Client: This site mixes greasy helical surfaces with charged side chains and a loop rich in glycine and proline. How can one nanobody satisfy all three? The target is an RNA polymerase sigma factor 70 region 4 type 2 domain-containing protein from Actinomadura.

Target sequence: MGKHTGSLAPGLPGERARPAVVARAFQTLPSAHREILTETVFRDRSVNEAAATLGVPVDVVKVRVYHALRALNTALSAPHPMM

Starting nanobody: AVQLQASGGGFVQPGGSLRLSCAASGFSLDVKNMGWFRQAPGKEREFVSAISWYEDITYYADSVKGRFTISRDNSKNTVYLQMNSLRAEDTATYYCARILLLLPRPEDPGGGADVWGQGTQVTVSS

Structure prediction before any mutation:
Amino acid sequence: MGKHTGSLAPGLPGERARPAVVARAFQTLPSAHREILTETVFRDRSVNEAAATLGVPVDVVKVRVYHALRALNTALSAPHPMM
Amino acid sequence: AVQLQASGGGFVQPGGSLRLSCAASGFSLDVKNMGWFRQAPGKEREFVSAISWYEDITYYADSVKGRFTISRDNSKNTVYLQMNSLRAEDTATYYCARILLLLPRPEDPGGGADVWGQGTQVTVSS
């Protein structure tokens, strides 16, 4: 079922997802997923910029981001080990 | 600085139309999911619509499906919500958000939102 339970509501305007929860989920990912998310999601680079940095075609970046975000979403939906 | 600016709200009669805009700055929309949410006084914020960056797949709450259309223009770094056939029940403050999760789910469409815009008021007066 959903990545977040029905008890999770969108935050107020200007509110952000808790960084510590995202950071812990990120650290559980394979290094290839962490690399592409770092270049795109966390550094807010465009697909073209990330492609140039990583030395891969744009379409490869898009596919890698897609799979990395799916993995991150799954990790965010699992109970965190420390809680 | 990463920011979202929502605009285009106003007063409209039932059956009317409005177009909301959400301009993003500090990041590119090309690998970011975006969404629209709304909150009426005394109610919880609810999902309205979302668009995935991957193949521009669109999602709508049942209450707006067929009446609202989400779109985006990456060259203007802007997301739009075209609202047609407006009803009194559509009266709310509308918010745009960047959604971290790849595919918003109907049961948890706001999960993973990490940047929120300021709201724009839509008032549908009978």
């Amino acid at each position: 079922m959903g990545k977040h339970t029905g008890s999770l509501a969108p935050g107020l305007p200007g509110e952000r997802a808790r960084p510590a929860v995202v950071a812990r989920a990120f650290q559980t990912l394979p290094s290839a997923h962490r690399e592409i998310l770092t270049e795109t999601v966390f550094r807010d680079r465009s697909v073209n910029e990330a492609a140039a940095t990583l030395g891969v075609p744009v379409d490869v970046v898009k596919v890698r981001v897609y799979h990395a975000l799916r993995a991150l979403n799954t990790a965010l939906s699992a109970p965190h080990p420390m809680m | 600085a990463v920011q979202l600016q929502a605009s285009g709200g106003g007063f409209v009669q039932p059956g009317g139309s409005l177009r909301l805009s959400c301009a993003a700055s500090g990041f590119s929309l090309d690998v970011k999911n975006m969404g629209w949410f709304r909150q009426a006084p005394g109610k919880e914020r609810e999902f309205v619509s979302a668009i995935s960056w991957y193949e521009d797949i669109t999602y709508y709450a049942d209450s707006v499906k067929g009446r609202f259309t989400i779109s985006r223009d990456n060259s203007k770094n802007t997301v739009y919500l075209q609202m047609n056939s407006l009803r009194a029940e559509d009266t709310a403050t509308y918010y745009c958000a960047r959604i971290l999760l790849l595919l918003p789910r109907p049961e948890d469409p706001g999960g993973g939102a990490d940047v929120w815009g300021q709201g724009t008021q839509v008032t549908v007066s009978s």

Consultant: All structures and outcomes here are computed predictions, untested by experiment. Numbering runs sequentially along each chain, with no antibody scheme, and residues are the nanobody's unless marked as target. Each mutant is built on and compared with the template, the best design so far.

Client: What does Tyr54 to Phe do in CDR2?

Consultant: It ranks about level, so Tyr stays. Tyr54 rests against target Tyr66, but the mutant cannot be placed reliably enough to say whether Phe does too.

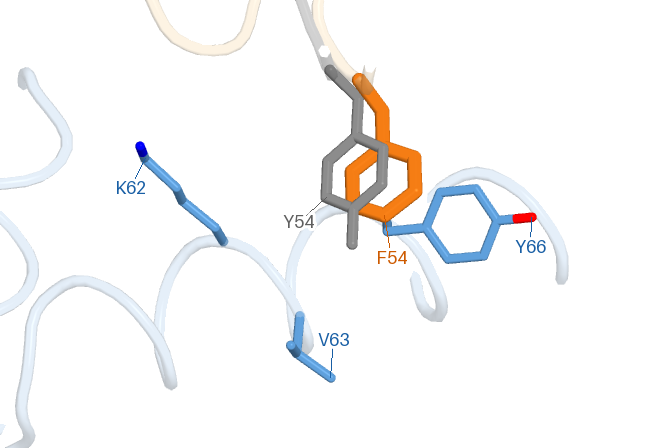
Tyr54 to Phe, with the old side chain gray, the new one orange, and target Lys62, Val63 and Tyr66 blue. Here and below, any dashes link polar atoms that lie close in one sampled model; a bond that most other predictions lack is treated as absent in the text.

Client: And Glu107 to Asp in CDR3?

Consultant: Predicted affinity is essentially unchanged, and the template stands. The pose shifts, but neither acid holds a steady contact with the target.

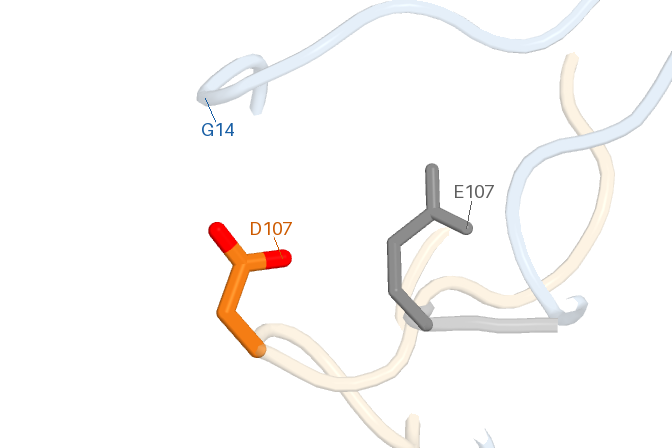
Glu107 to Asp near target Gly14, with the old binder overlaid on the new pose.

Client: What about Leu103 to Gly, also in CDR3?

Consultant: It scores far above the template and replaces it. Neither residue contacts the target steadily, yet the nanobody sits differently, with Leu100 now against target Val22 and Val41. Glycine may let the loop bend more favorably, though that is an inference.

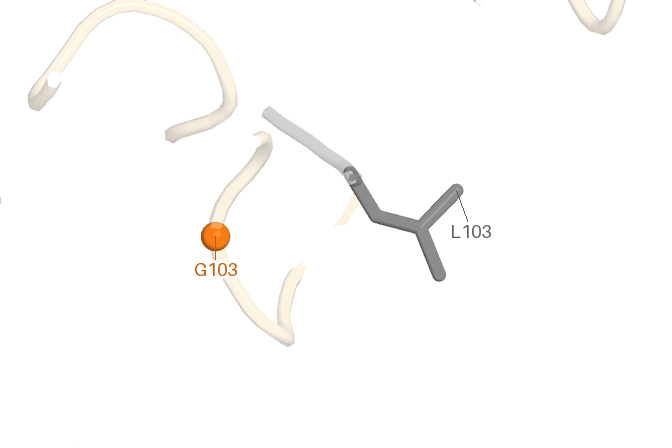
Leu103 to Gly, with the old binder overlaid on the new pose.

Client: How do Phe27 to Arg, Arg98 to Ser and Leu100 to Lys fare together?

Consultant: They rank far worse, with no dependable pose. In the template, Phe27 of CDR1 lies against target Asp44, Arg98 of CDR3 forms a salt bridge to that acid, and Leu100 meets the target valines. Removing the bridge or putting charge on a nonpolar patch could each be costly.

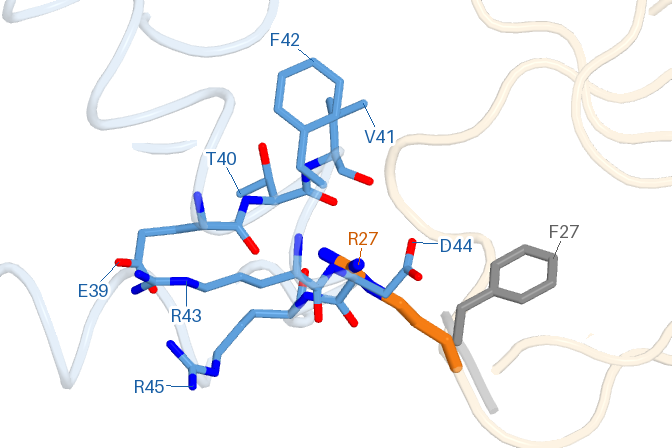
Phe27 to Arg, overlaid on the template's pose, by target residues Glu39 through Arg45.

Client: Take Ser28 to Tyr, Tyr54 to Ala and Gly111 to Phe.

Consultant: Predicted affinity decreases sharply. Ser28 normally touches target Ser46, Tyr54 meets target Tyr66, and Gly111 in CDR3 grazes target Pro13, Gly14 and Ala17. New rings may crowd the interface while alanine leaves a gap, but the mutant's placement is uncertain.

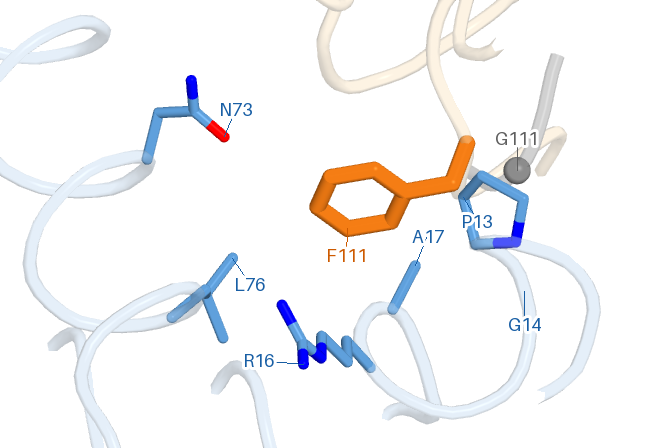
Gly111 to Phe, overlaid on the template's pose, near target Pro13, Gly14, Arg16 and Ala17.

Client: What happens with Ala113 to Val in CDR3?

Consultant: It scores about the same and is not kept. Neither side chain engages the target steadily. The pose shifts, and Asp30 loses its packing against target Ser46.

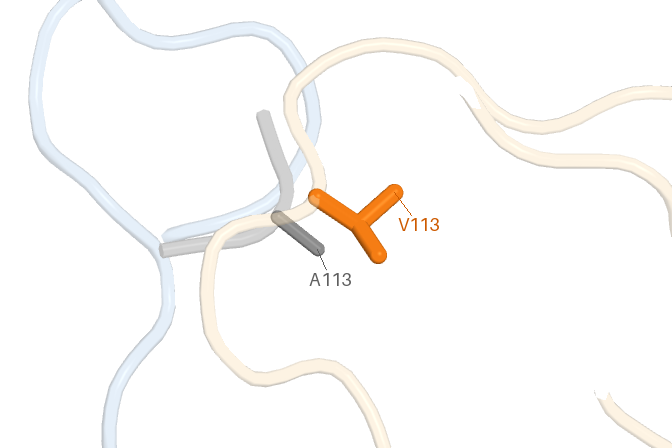
Ala113 to Val in close-up.

Client: And Phe27 to Glu, Lys32 to Arg and Leu101 to Ile?

Consultant: This mutant is far inferior by the score, and its pose is unresolved. Lys32 in CDR1 ordinarily hydrogen-bonds to the backbone of target Thr40 and pairs with target Asp44, while Leu101 lies on target Leu69 and Asn73. Glu27 might repel target Asp44, but the edits cannot be judged separately.

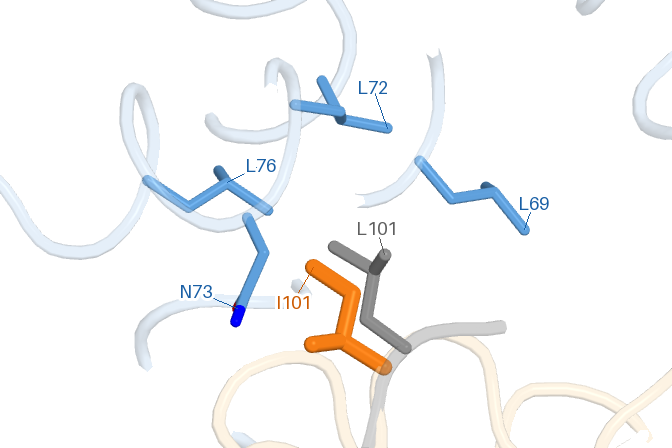
Leu101 to Ile, overlaid on the template's pose, with target Leu69, Leu72, Asn73 and Leu76.

Client: What of Val31 to Ala, Trp53 to Leu and Asp108 to Asn?

Consultant: The mutant is predicted to bind much more weakly. In the template, Val31 of CDR1 touches target Val47 and Val65; Trp53 of CDR2 spans target Lys62, Val65, Tyr66 and Leu69; and Asp108 of CDR3 meets target Pro13. Smaller side chains plausibly sacrifice hydrophobic packing, though no trustworthy pose confirms it.

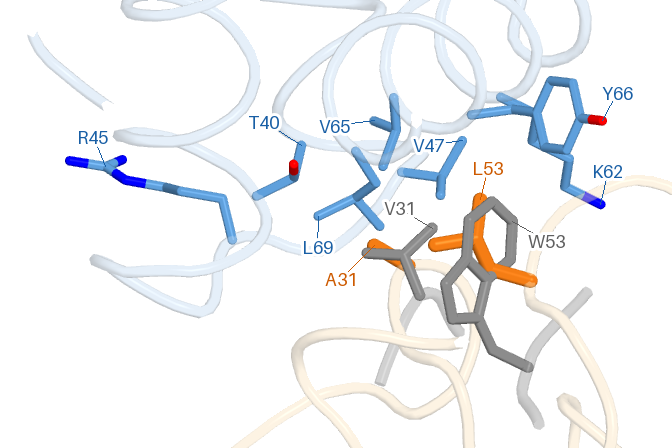
Trp53 to Leu and Val31 to Ala, with target Val47, Lys62, Val65, Tyr66 and Leu69.

Client: How does Pro109 to Phe in CDR3 do?

Consultant: Predicted affinity increases greatly, making this the template. Proline has no steady contact, and Phe only brushes target Arg16. As the pose shifts, however, Asp108 gains a backbone hydrogen bond to target Arg16, and Gly111 pairs backbone to backbone with target Glu15 and Arg16. Removing proline's constraint may let CDR3 align with that stretch.

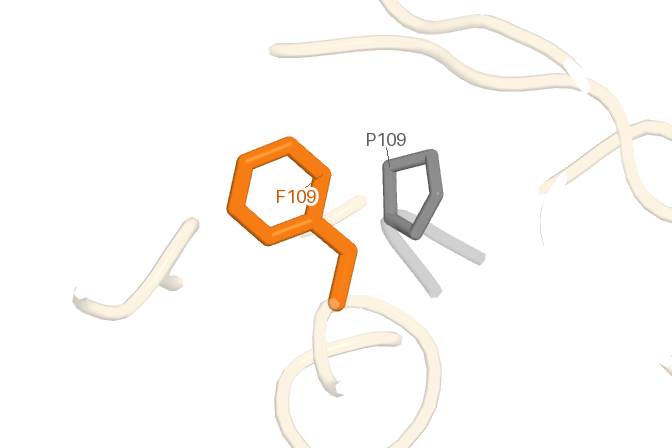
Pro109 to Phe in close-up.

Client: Consider Val31 to Leu, Glu55 to Arg and Ala113 to Val.

Consultant: The mutant ranks better, and all three edits carry forward. Leu31 keeps valine's contacts with target Thr40, Val47 and Val65, perhaps filling the space more fully. Position 55 in CDR2 has no steady partner either way, and Val113 retains alanine's backbone hydrogen bond with target Gly14. No edit can take sole credit.

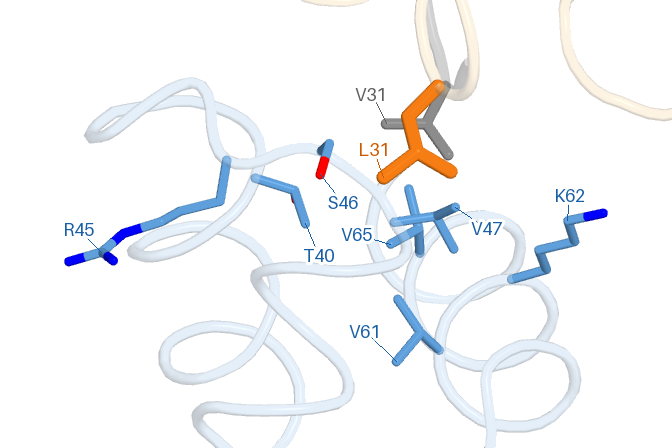
Val31 to Leu among target Thr40, Val47, Val61 and Val65.

Client: What about Trp53 to Phe?

Consultant: It scores level with the template, so Trp stays. The smaller ring loses target Leu69 but keeps target Lys62, Val65 and Tyr66. Added contacts may compensate: Leu31 reaches target Val61 and Lys62, and Tyr54 also meets that lysine.

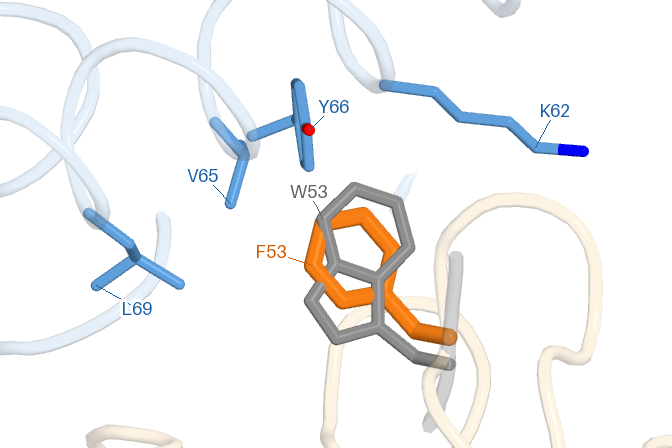
Trp53 to Phe beside target Lys62, Val65, Tyr66 and Leu69.

Client: And Lys32 to Tyr, Trp53 to Phe and Leu100 to Pro together?

Consultant: They score far below the template, without a reliable pose. Since Phe53 is tolerated alone, suspicion falls on the others. Tyr cannot reproduce Lys32's salt bridge to target Asp44, and proline may distort CDR3 where Leu100 meets target Val22 and Val41.

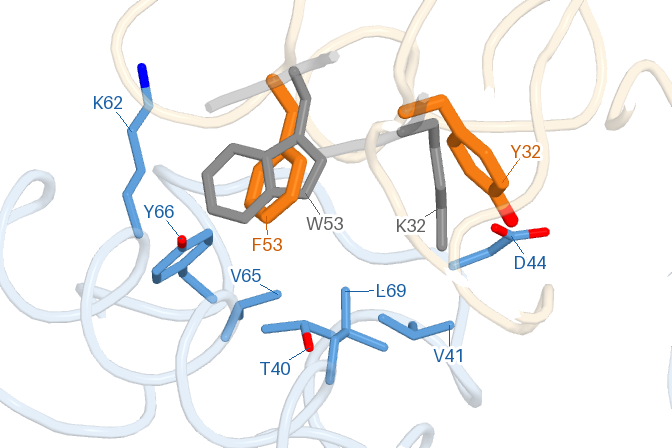
Trp53 to Phe and Lys32 to Tyr, with target Thr40, Asp44, Val65 and Tyr66.

Client: What does Leu102 to Lys do in CDR3?

Consultant: Much weaker binding is predicted. Leu102 makes a backbone hydrogen bond to target Asn73, whereas Lys lies against target Leu8 in a different pose. Lysine has the same backbone groups, so its side chain presumably changes how the loop settles.

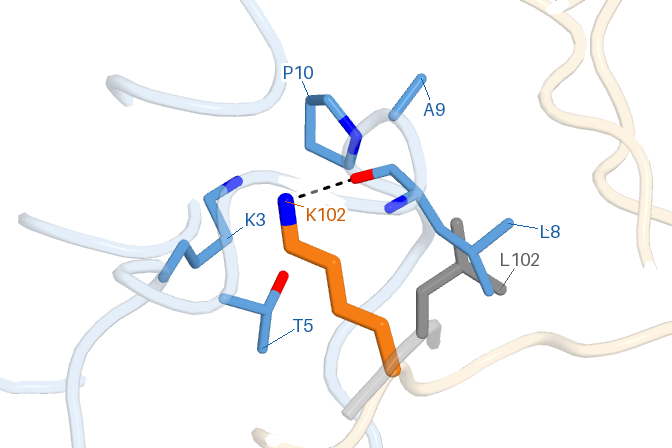
Leu102 to Lys near target Leu8, Ala9 and Pro10, with the old binder overlaid on the new pose.

Client: How about Gly111 to Asp?

Consultant: It ranks far worse. Glycine's backbone pairing with target Glu15, Arg16 and Ala17 disappears, as do the hydrogen bonds of Asp108 and Val113. In the shifted pose, Leu31 leaves target Val65, though Leu100 gains target Phe42. Repulsion from target Glu15 is one possible cause.

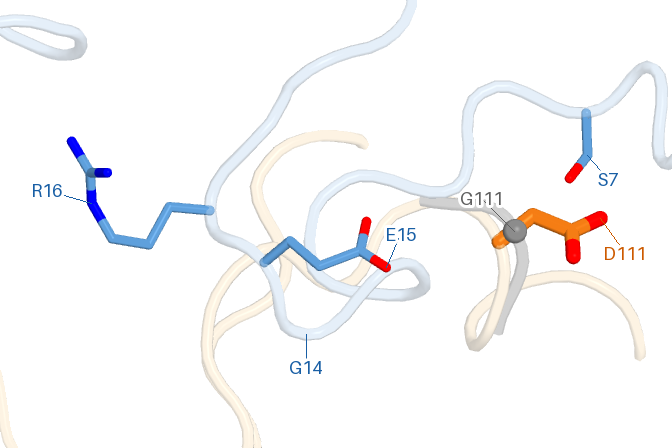
Gly111 to Asp with target Gly14, Glu15 and Arg16.

Client: And Gly111 to Thr?

Consultant: Predicted affinity holds about steady, and the template keeps Gly. Thr preserves the backbone pairing and leans on target Arg16, so a side chain can fit here. Asp108 loses its hydrogen bond, while Tyr54 reaches target Lys62 and framework Trp116 bonds to the backbone of target Pro10.

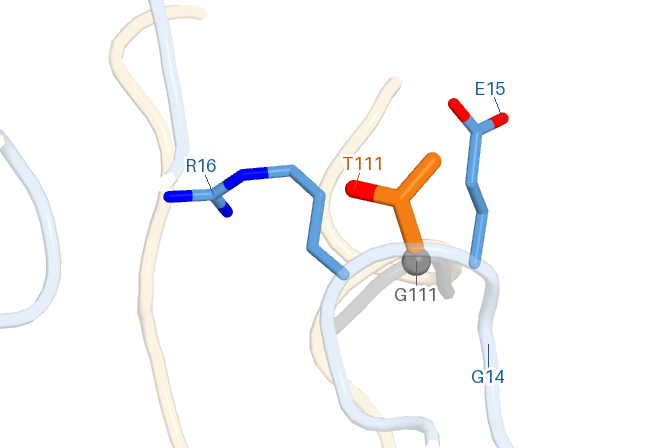
Gly111 to Thr with target Gly14, Glu15 and Arg16.

Client: What comes of Leu100 to His?

Consultant: Predicted affinity decreases steeply. Leu covers target Val22 and Val41, while the more polar His finds no lasting contact. The pose shifts, separating Phe27 and Arg98 from target Asp44, and Leu101 from target Leu72. This single edit suggests that Leu100 is a hydrophobic anchor for its neighbors.

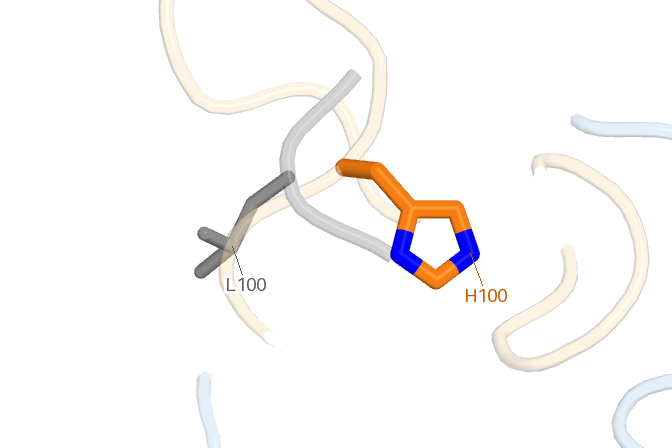
Leu100 to His, with the old binder overlaid on the new pose.

Client: And Gly112 to Ile in CDR3?

Consultant: It is inferior by the score. Gly skims target Arg16 and Ala17, and Ile only skims target Ala17 and Leu76. The pose shifts, breaking the backbone hydrogen bonds of Leu102 and Asp108 and that between Gly111 and target Glu15. A branched side chain may strain the loop.

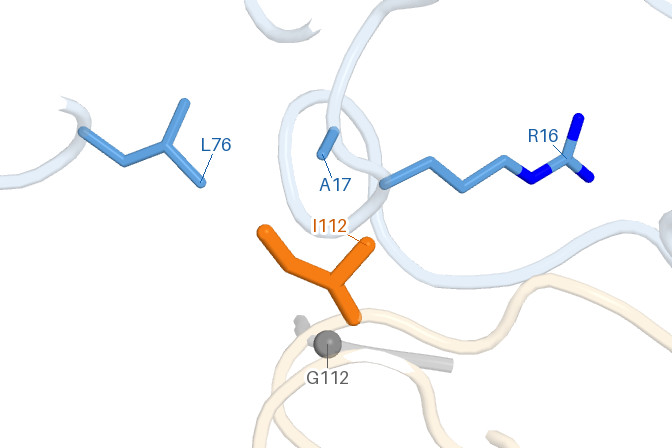
Gly112 to Ile near target Arg16, Ala17 and Leu76.

Client: What about Phe27 to His, Gly111 to Lys and Asp114 to His?

Consultant: The mutant scores far below the template. His27 still meets target Asp44, and His114 in CDR3 grazes target Pro13 and Ala17 as Asp does. Lys111 keeps the backbone pairing and even adds a salt bridge to target Glu15. Leu31 loses target Val65 and Asp108 its hydrogen bond, but the contacts hardly explain so large a drop.

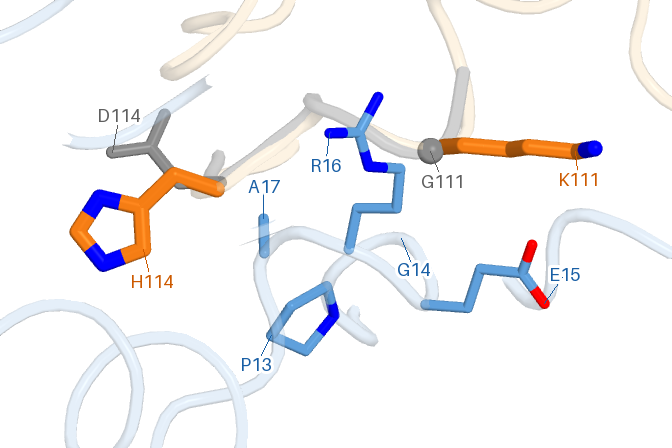
Gly111 to Lys and Asp114 to His along target residues Pro13 through Ala17.

Client: Which design ranks best overall?

Consultant: The one carrying Val31 to Leu, Glu55 to Arg, Leu103 to Gly, Pro109 to Phe and Ala113 to Val. It scores far above the start, with a confidently predicted interface.

Its sequence: AVQLQASGGGFVQPGGSLRLSCAASGFSLDLKNMGWFRQAPGKEREFVSAISWYRDITYYADSVKGRFTISRDNSKNTVYLQMNSLRAEDTATYYCARILLLGPRPEDFGGGVDVWGQGTQVTVSS

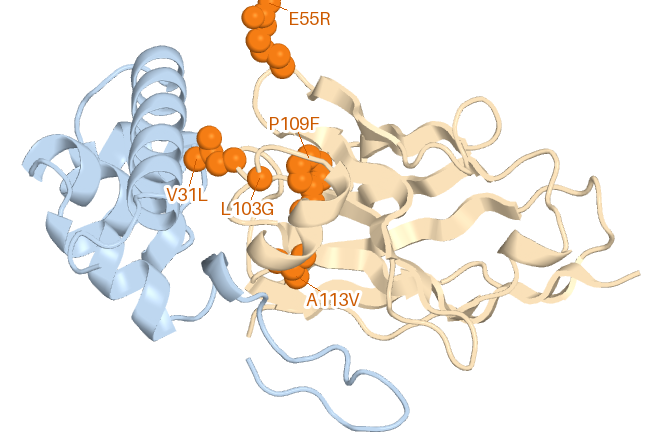
The final complex, with the target pale blue, the binder pale orange and side chains that differ from the start as orange spheres.

Client: So what does this target want from a binder?

Consultant: The predictions favor nonpolar side chains on its helices: Leu100 against target Val22 and Val41, Leu101 against target Leu72 and Leu76, an aliphatic residue at 31 by target Val47 and Val65, and Trp or Phe at 53. Positive Lys32 and Arg98 complement target Asp44, with Phe27 alongside, although no mutant isolates their contributions.

They also favor a CDR3 whose backbone at 111 and 113 pairs with target Gly14 through Ala17, with Gly or Thr at 111. Gly103 and Phe109 bring the largest predicted gains with little direct contact, probably through loop shape. The edits to avoid are His at 100 and probably other polar residues there, Lys at 102, Asp at 111, and bulk such as Ile at 112.